Side-chain edits in a nanobody against a glycerol dehydratase reactivation factor

The target is the small subunit of glycerol dehydratase reactivation factor from Actinomycetota.

Target sequence: MRNVPAQVPTIKLHANSKITDDQLTQVLLGVEEESVPIEVVREDELNPLELAHNAAIASSLGIGIGISLDYVVVTTEKLPTERPYMATWLGDSWINDRHVGENAARLVKRTPLLRLALERSA

Starting nanobody, numbered sequentially along the chain: QLQLVESGGGLVQAGGSMRLSCAASGFTGELQMGWHRQAPGKQRELVAKIVDDKTNYDDSVKGRFTISRDNTKNTVYLQMNSLKVEDTAVYYCAALEEEGWRAGFYWGQGTQVTVSS

A model of the two together, with the target as the first chain:
């Protein structure tokens, strides 16, 4: 649900300012499909690990997504910046991007995660 | 522990060729590797990547650059042909180590490529 009042806990997605809205679409749809609220914040940080960490710290759900360059990183507030929960290529396939978003939400819901890349169509 | 070692950079004349190498060691998961570059005053950008034997290139290098992989040496290469002055940058190797739902992300130290006219 993207039209959620500001008081509702959300996953945070921090994207570098060069990342377009189109590049975020499948990740966002994955989170929405799992019915977890998400907010997008833009910042100038280039390191996707820093973006994800900052997002996780800012999230009251404790889950952050960082996107920069051609990477997407998902992490929790409890993990150190250099050891995120998961990371993969952004935009390699729409299905992979979608599953990254679903997995971020599934971390909140504590439901089984979807596999990335190695189990999907090339 | 986990290391990426780039090599092959240097000075080259416009129109020339150069081959970069990135050797990976200390990994336990499956590696997905690629090359990025950062020109003076610009943000780092993707050049080329290999994901599950599929290659992707930035439009600015398509037809001129080729990424390839030697799995027996855990090494990825970037063959750069028809080099232009605008290809001048520090080139970084990057690797994603994937193992189930866990992943690690690593940068190399970078190697300078300078293209002179």

All structures and outcomes described here are computed predictions, unverified by measurement.

The first mutant carries G34L in CDR1, where glycine only grazes the target's Trp89. Incorporating G34L is predicted to reduce affinity relative to the starting nanobody, which remains the working design. No reliable bound arrangement emerges, perhaps because there is little room for a side chain here.

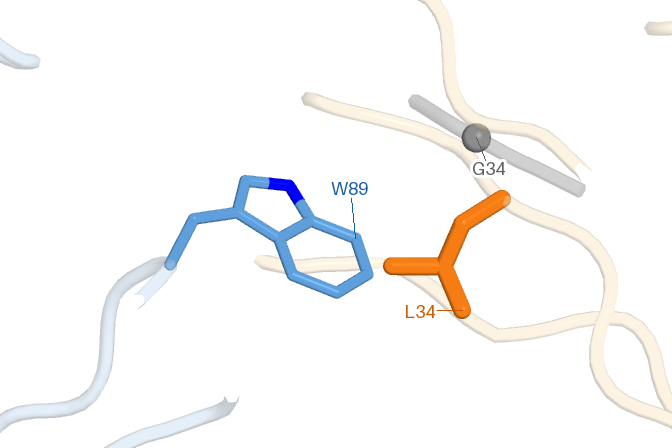
G34L beside target Trp89, with the old residue gray, the new one orange and the target's residues blue. Each close-up shows one of several predicted models, with close polar atoms joined by dashes; a bond that most other predictions lack is treated as absent in the text.

L96I alters a CDR3 leucine that rests against the target's strand residues Tyr71, Ala87, Thr88 and Trp89. In the modeled complex, this is an affinity-neutral change, and it is not kept. Isoleucine retains all these partners except Ala87, suggesting that an equally large hydrophobic group serves about as well.

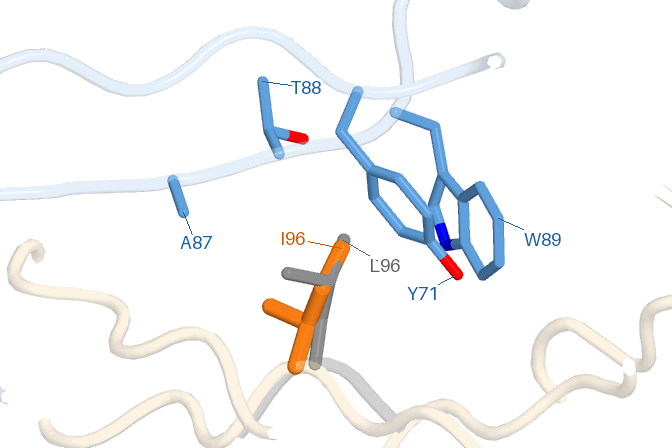
L96I with target Tyr71, Ala87, Thr88 and Trp89.

R102Y replaces a CDR3 arginine in marginal contact with target Tyr85. The predicted affinity trails that of the working design. The mutant cannot be placed with confidence, and arginine's sparse contacts do not explain why.

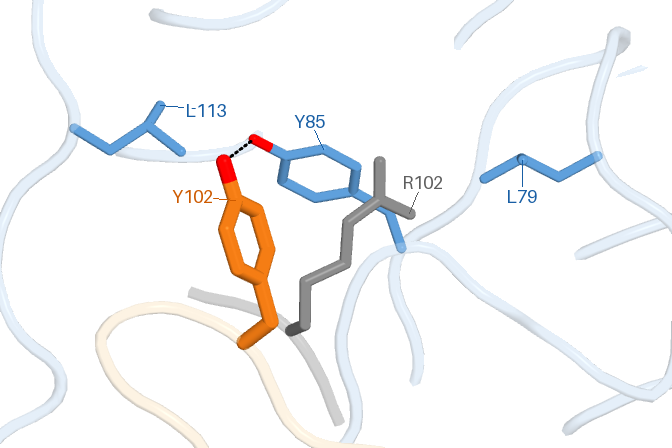
R102Y with target Leu79, Tyr85 and Leu113.

E98L, W101Y and A103W come together in CDR3. Glu98 brushes target Ala87, Thr88 and Leu118, Trp101 lies against target Leu113 and Arg115, and Ala103 meets target Met86 and Ala87. As modeled, the trio appears to leave binding essentially unaffected and is set aside. Leu98 has no stable partner, while Tyr101 adds target Leu114. Trp103 makes a backbone-to-backbone hydrogen bond with target Ala87 and touches Thr88, Leu116 and Leu118, and binder Asp52 forms a salt bridge with target Arg120. Extra contacts need not improve a prediction.

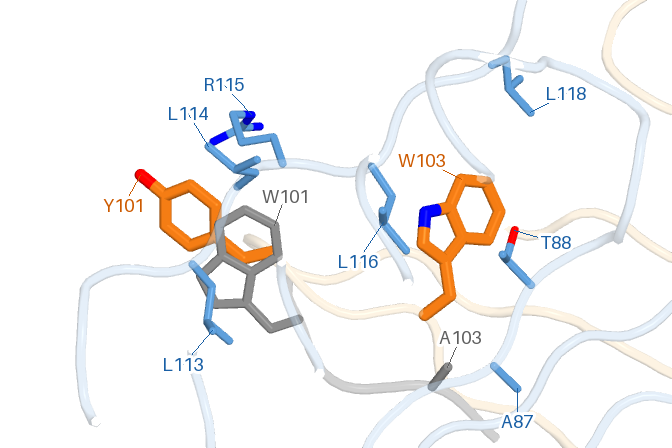
A103W and W101Y with target Ala87, Thr88, Leu113 to Leu116, and Leu118.

The next mutant combines E30D, K49E and L96V. Glu30 in CDR1 has no lasting contact, whereas Lys49 in CDR2 leans on target Trp89 and Leu96 covers the target's strands. For predicted binding, the combination is strongly detrimental, and no credible complex results. Charge reversal at 49 or reduced bulk at 96 could be responsible, but neither is isolated.

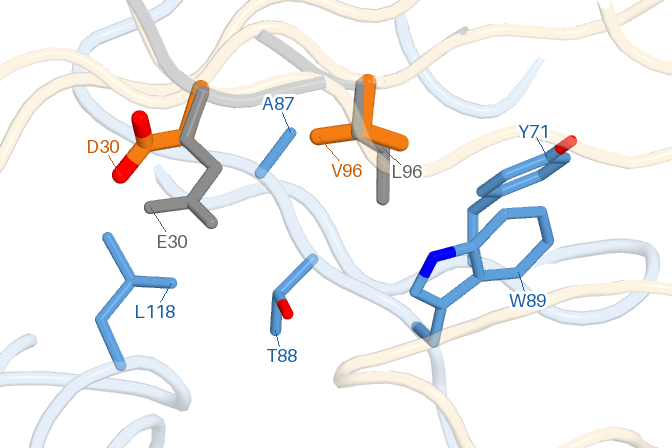
L96V and E30D laid onto the earlier design's pose, with target Tyr71, Ala87, Thr88, Trp89 and Leu118.

E98Y changes only the glutamate that skims target Ala87, Thr88 and Leu118. Affinity is estimated to be close to that of the working design, so Glu98 stays. Tyrosine merely grazes target Ala87, apparently finding little surface for its ring.

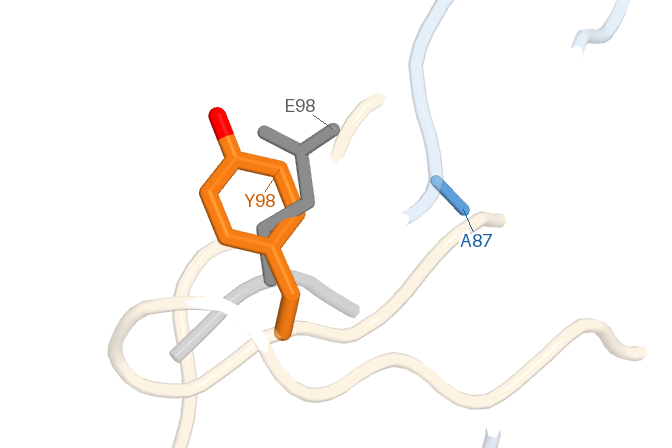
E98Y near target Ala87, with the old binder laid onto the new pose.

R102P returns to the arginine beside target Tyr85. Incorporating it is expected to reduce affinity, and the binder's placement becomes uncertain. Proline restricts the backbone, but since tyrosine also fares worse, losing arginine may be the common cause.

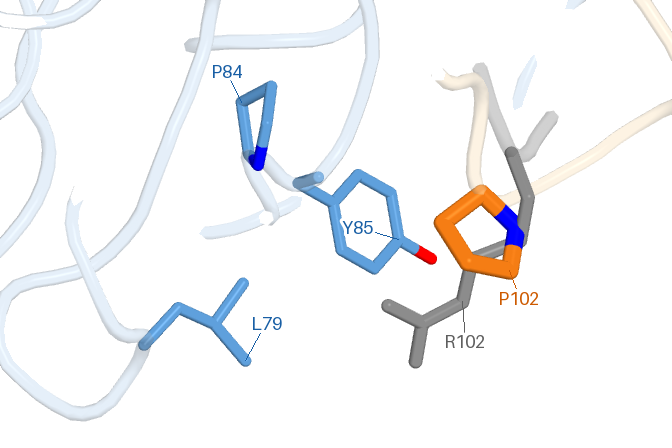
R102P laid onto the earlier design's pose, with target Leu79, Pro84 and Tyr85.

E30D alone shortens the CDR1 glutamate that lacks a steady partner. In the computed complex, the edit is affinity-neutral and is not retained. Aspartate is equally unengaged, which points to K49E, L96V or both in the earlier loss.

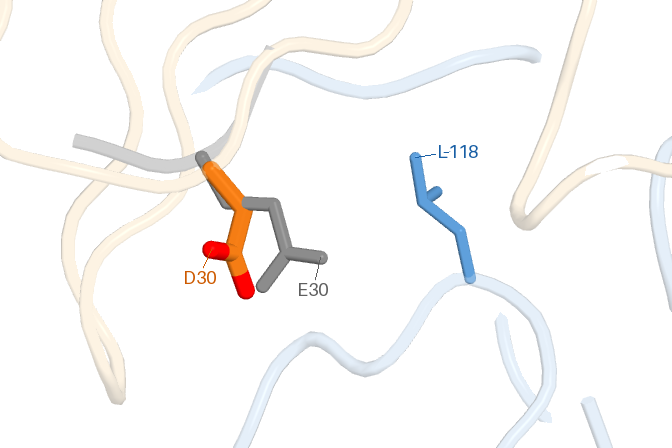
E30D with target Leu118.

Q32I, K54M and W101V span all three CDRs. Gln32 contacts target Trp89, Lys54 has no regular partner, and Trp101 meets target Leu113 and Arg115. The computed affinity falls below that of the working design. Without a dependable structure, the loss cannot be assigned to any one edit.

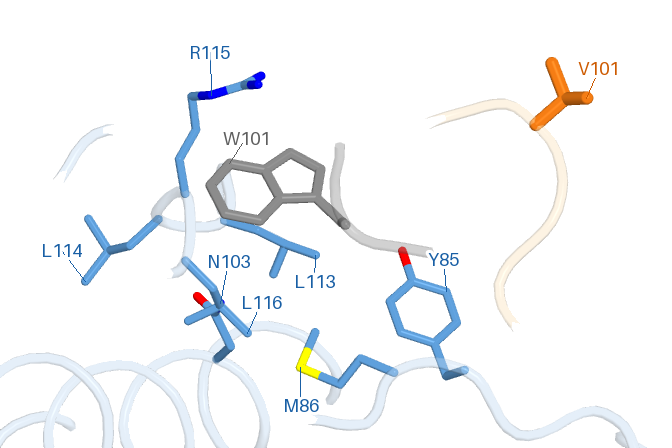
W101V laid onto the earlier design's pose, with target residues including Tyr85, Met86, Leu113 and Arg115.

D52Y replaces a CDR2 aspartate with no persistent target contact. When modeled, it appears to leave binding much the same and is not adopted. Tyrosine reaches target Leu118 and Arg120, a contact possibly too peripheral to matter.

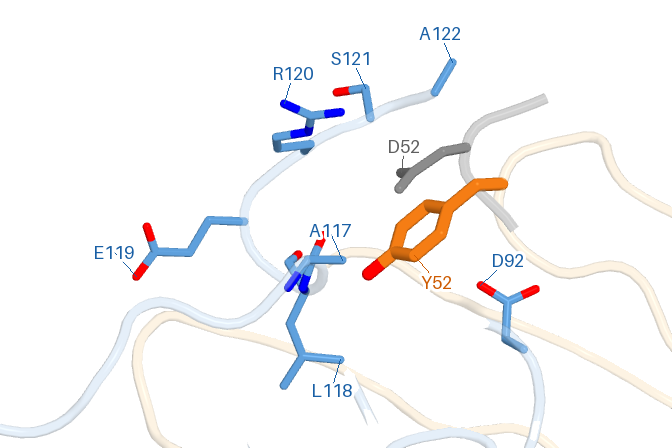
D52Y with target Asp92 and Ala117 through Ala122.

E30L, G34A and K49G alter the unengaged Glu30 and two neighbors of target Trp89, the lightly touching Gly34 and the more closely packed Lys49. As far as predicted binding goes, the set is detrimental. No trustworthy pose is found. Crowding at 34 and removal of the lysine side chain are both plausible causes.

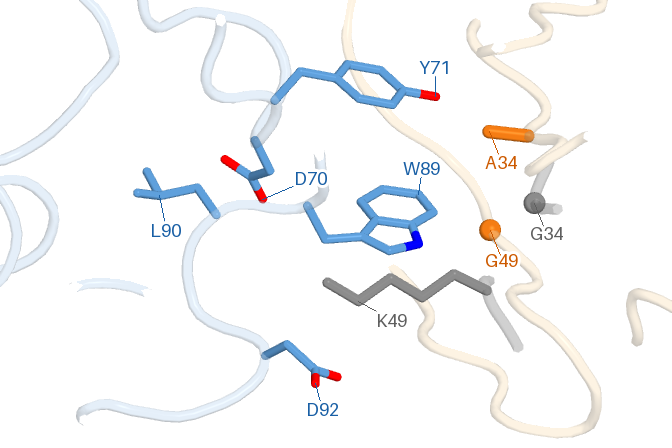
K49G and G34A with target Asp70, Tyr71, Trp89, Leu90 and Asp92.

R102V puts a small branched residue in place of the arginine that brushes target Tyr85. Affinity is estimated to be lower than that of the working design, and the binding geometry is unresolved. With three dissimilar replacements faring worse, arginine may contribute through charge or loop conformation, although its contacts establish neither.

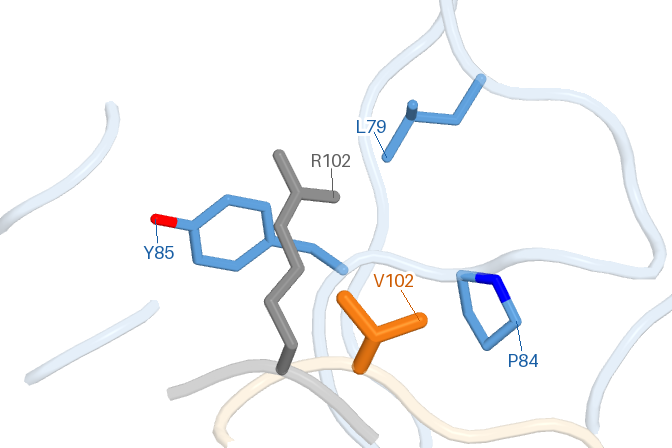
R102V with target Leu79, Pro84 and Tyr85.

Q32Y exchanges the CDR1 glutamine lying on target Trp89. Incorporating it is predicted to make little difference to affinity, so the working design is still the starting sequence. Tyrosine contacts target Thr88 and Trp89 and hydrogen-bonds to Arg120, while binder Ala103 gains target Pro84. Framework losses may offset this, as His36 releases target Tyr71 and Arg44 leaves target Leu69.

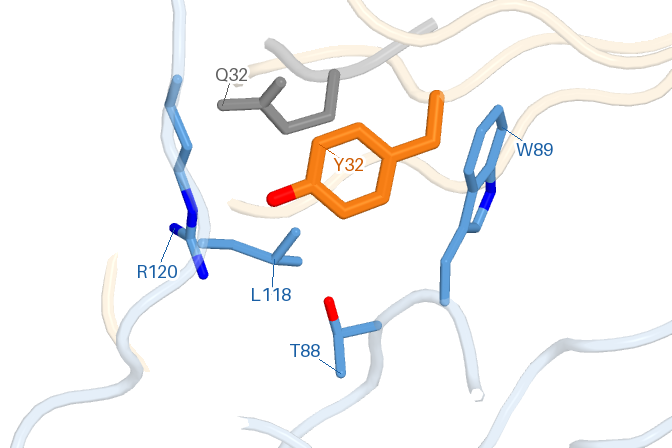
Q32Y with target Thr88, Trp89, Leu118 and Arg120.

Q32L, E98R and W101I replace the glutamine on target Trp89, the glutamate skimming target Ala87, Thr88 and Leu118, and the tryptophan on target Leu113 and Arg115. In the modeled complex, this is an affinity-enhancing change, and all three edits enter the working design.

Leu32 covers target Thr88 and Trp89, Arg98 hydrogen-bonds to target Thr88 and the Ala87 backbone, and Ile101 settles against target Tyr85. In the framework, Glu45 gains a salt bridge to target Lys18, while Gln43 loses that lysine and His36 loses target Tyr71. Nonpolar packing and a long hydrogen-bond donor plausibly suit these strands, but no single edit can take the credit.

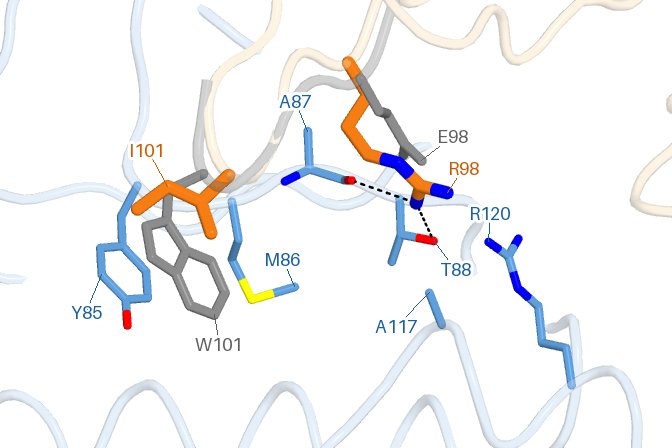
W101I and E98R near target Tyr85 through Thr88, with the old binder laid onto the new pose.

K54R changes a CDR2 lysine that has no steady target contact. The predicted affinity exceeds that of the working design, and the edit is carried forward. Arg54 forms a salt bridge with target Asp92, probably because its longer reach and broad guanidinium group suit this loop carboxylate. Elsewhere, Arg98 trades its bond to target Thr88 for packing against Ala87, Ile101 reaches target Arg83, and Ala103 takes over from Phe105 at target Leu49.

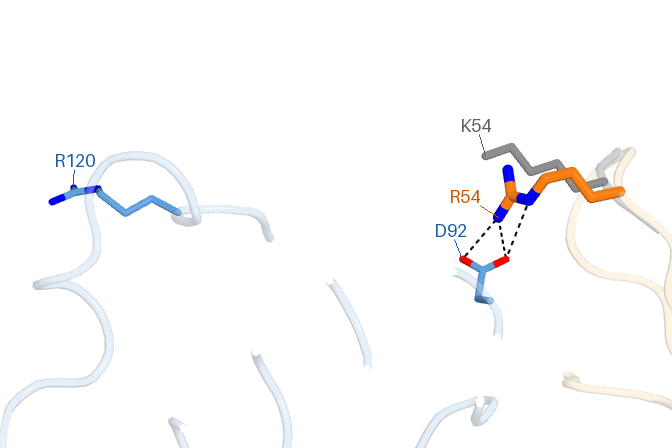
K54R with target Asp92 and Arg120.

V51A, R54Q and L96T alter the CDR2 valine on target Trp89, the arginine paired with target Asp92, and the leucine on target Tyr71 and Ala87. Modeled together, they appear to impair binding severely. Ala51 only grazes target Trp89, Gln54 loses the salt bridge and brushes target Glu119, and Thr96 keeps only target Ala87. The binder shifts, restoring the contacts of His36 with target Tyr71 but breaking the Leu32 hydrogen bond to that tyrosine and a salt bridge from Lys49 to target Asp70. Lost packing and lost charge pairing may both contribute.

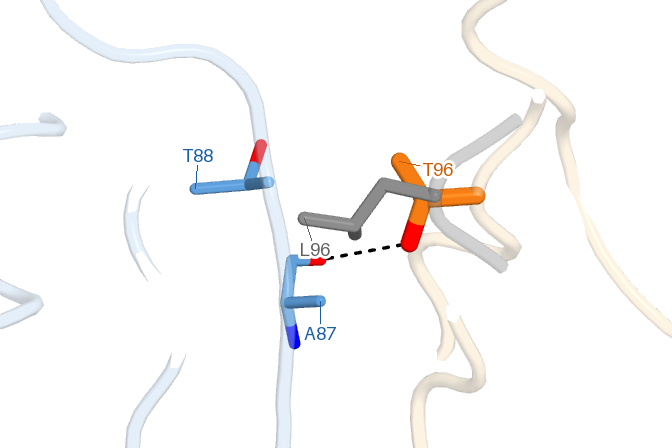
L96T near target Ala87 and Thr88, with the old binder laid onto the new pose.

V51R changes just the valine resting on target Trp89. For computed binding, it is strongly detrimental. Arginine nonetheless touches target Trp89 and Leu118, hydrogen-bonds to Thr88 and pairs with Asp92. Binder Lys49 also pairs with that aspartate, while Arg98 and Ala103 lose packing against target Ala87 and Leu49, respectively. The contacts do not readily explain so large a loss, though crowding another positive charge near binder Lys49 and Arg54 may be costly.

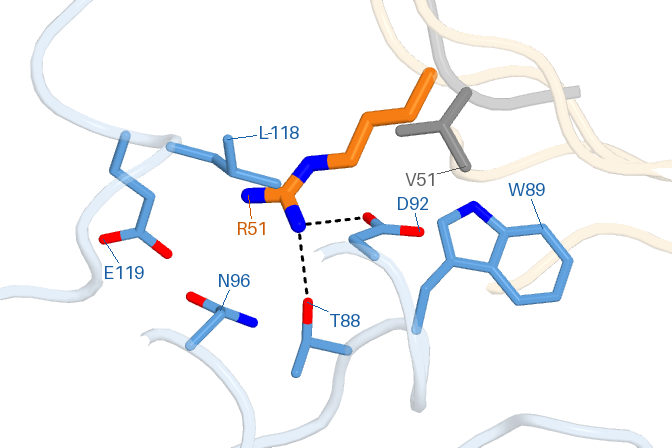
V51R with target residues including Thr88, Trp89, Asp92 and Leu118.

L32F, M33L and G104S affect CDR1 and CDR3. Leu32 covers target Thr88 and Trp89 and bonds through its backbone to Tyr71. Met33 lightly touches target Tyr71 and Trp89, as Gly104 does target Leu49. Affinity is estimated to be far lower than that of the working design. Phe32 retains only target Trp89, which Leu33 grazes, and Ser104 skims target Arg83 and Pro84. The binder moves, gaining some CDR3 packing but losing the links from Lys49 to target Asp70 and from Arg98 to the target's Ala87 backbone. Added bulk may displace it, though the edits are not separated.

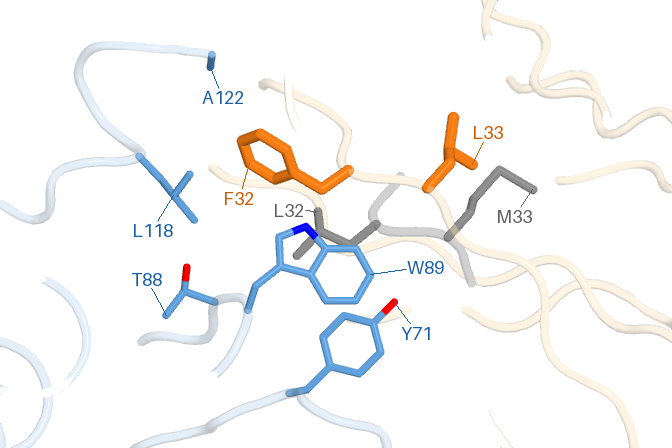
L32F and M33L with target Tyr71, Thr88, Trp89, Leu118 and Ala122.

The best design overall carries Q32L, K54R, E98R and W101I. It is predicted to bind far better than the starting nanobody, with moderate confidence in the modeled interface.

Final sequence: QLQLVESGGGLVQAGGSMRLSCAASGFTGELLMGWHRQAPGKQRELVAKIVDDRTNYDDSVKGRFTISRDNTKNTVYLQMNSLKVEDTAVYYCAALEREGIRAGFYWGQGTQVTVSS

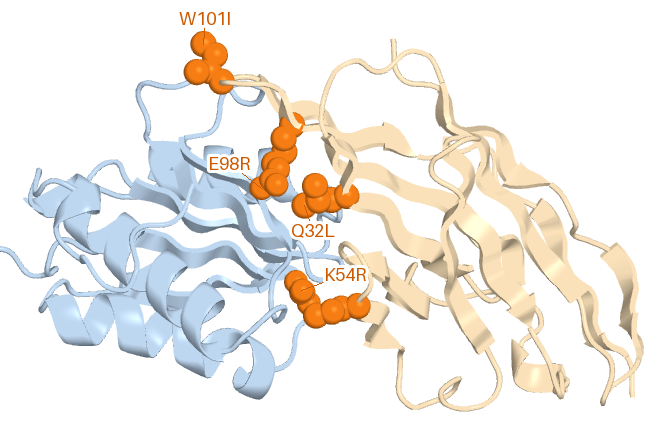
The final complex, with the target pale blue, the binder pale orange and side chains that differ from the start as orange spheres.

The predictions favor a binder that covers the target's Tyr71, Ala87, Thr88 and Trp89 with medium-sized aliphatic side chains, here Leu32, Val51 and Leu96. Around this core they favor long, positively charged residues, with Lys49 pairing with target Asp70, Arg54 pairing with target Asp92, and Arg98 bonding to the target's Ala87 backbone. Ile101 packs against target Arg83, Phe105 and Trp107 supply aromatic cover around target Leu69, and Glu45 complements target Lys18. Of the retained edits, only K54R shows its predicted benefit as a single change.

The predictions argue against bulk at binder position 34, arginine at 51 and replacement of Arg102. Less directly, they disfavor combinations that remove Lys49, shrink Leu96, or enlarge positions 32 and 104 together. New contacts toward target Leu118 and Arg120 bring no predicted advantage in these mutants, so preserving the strand packing and its neighboring charge pairs appears to matter more than widening the interface.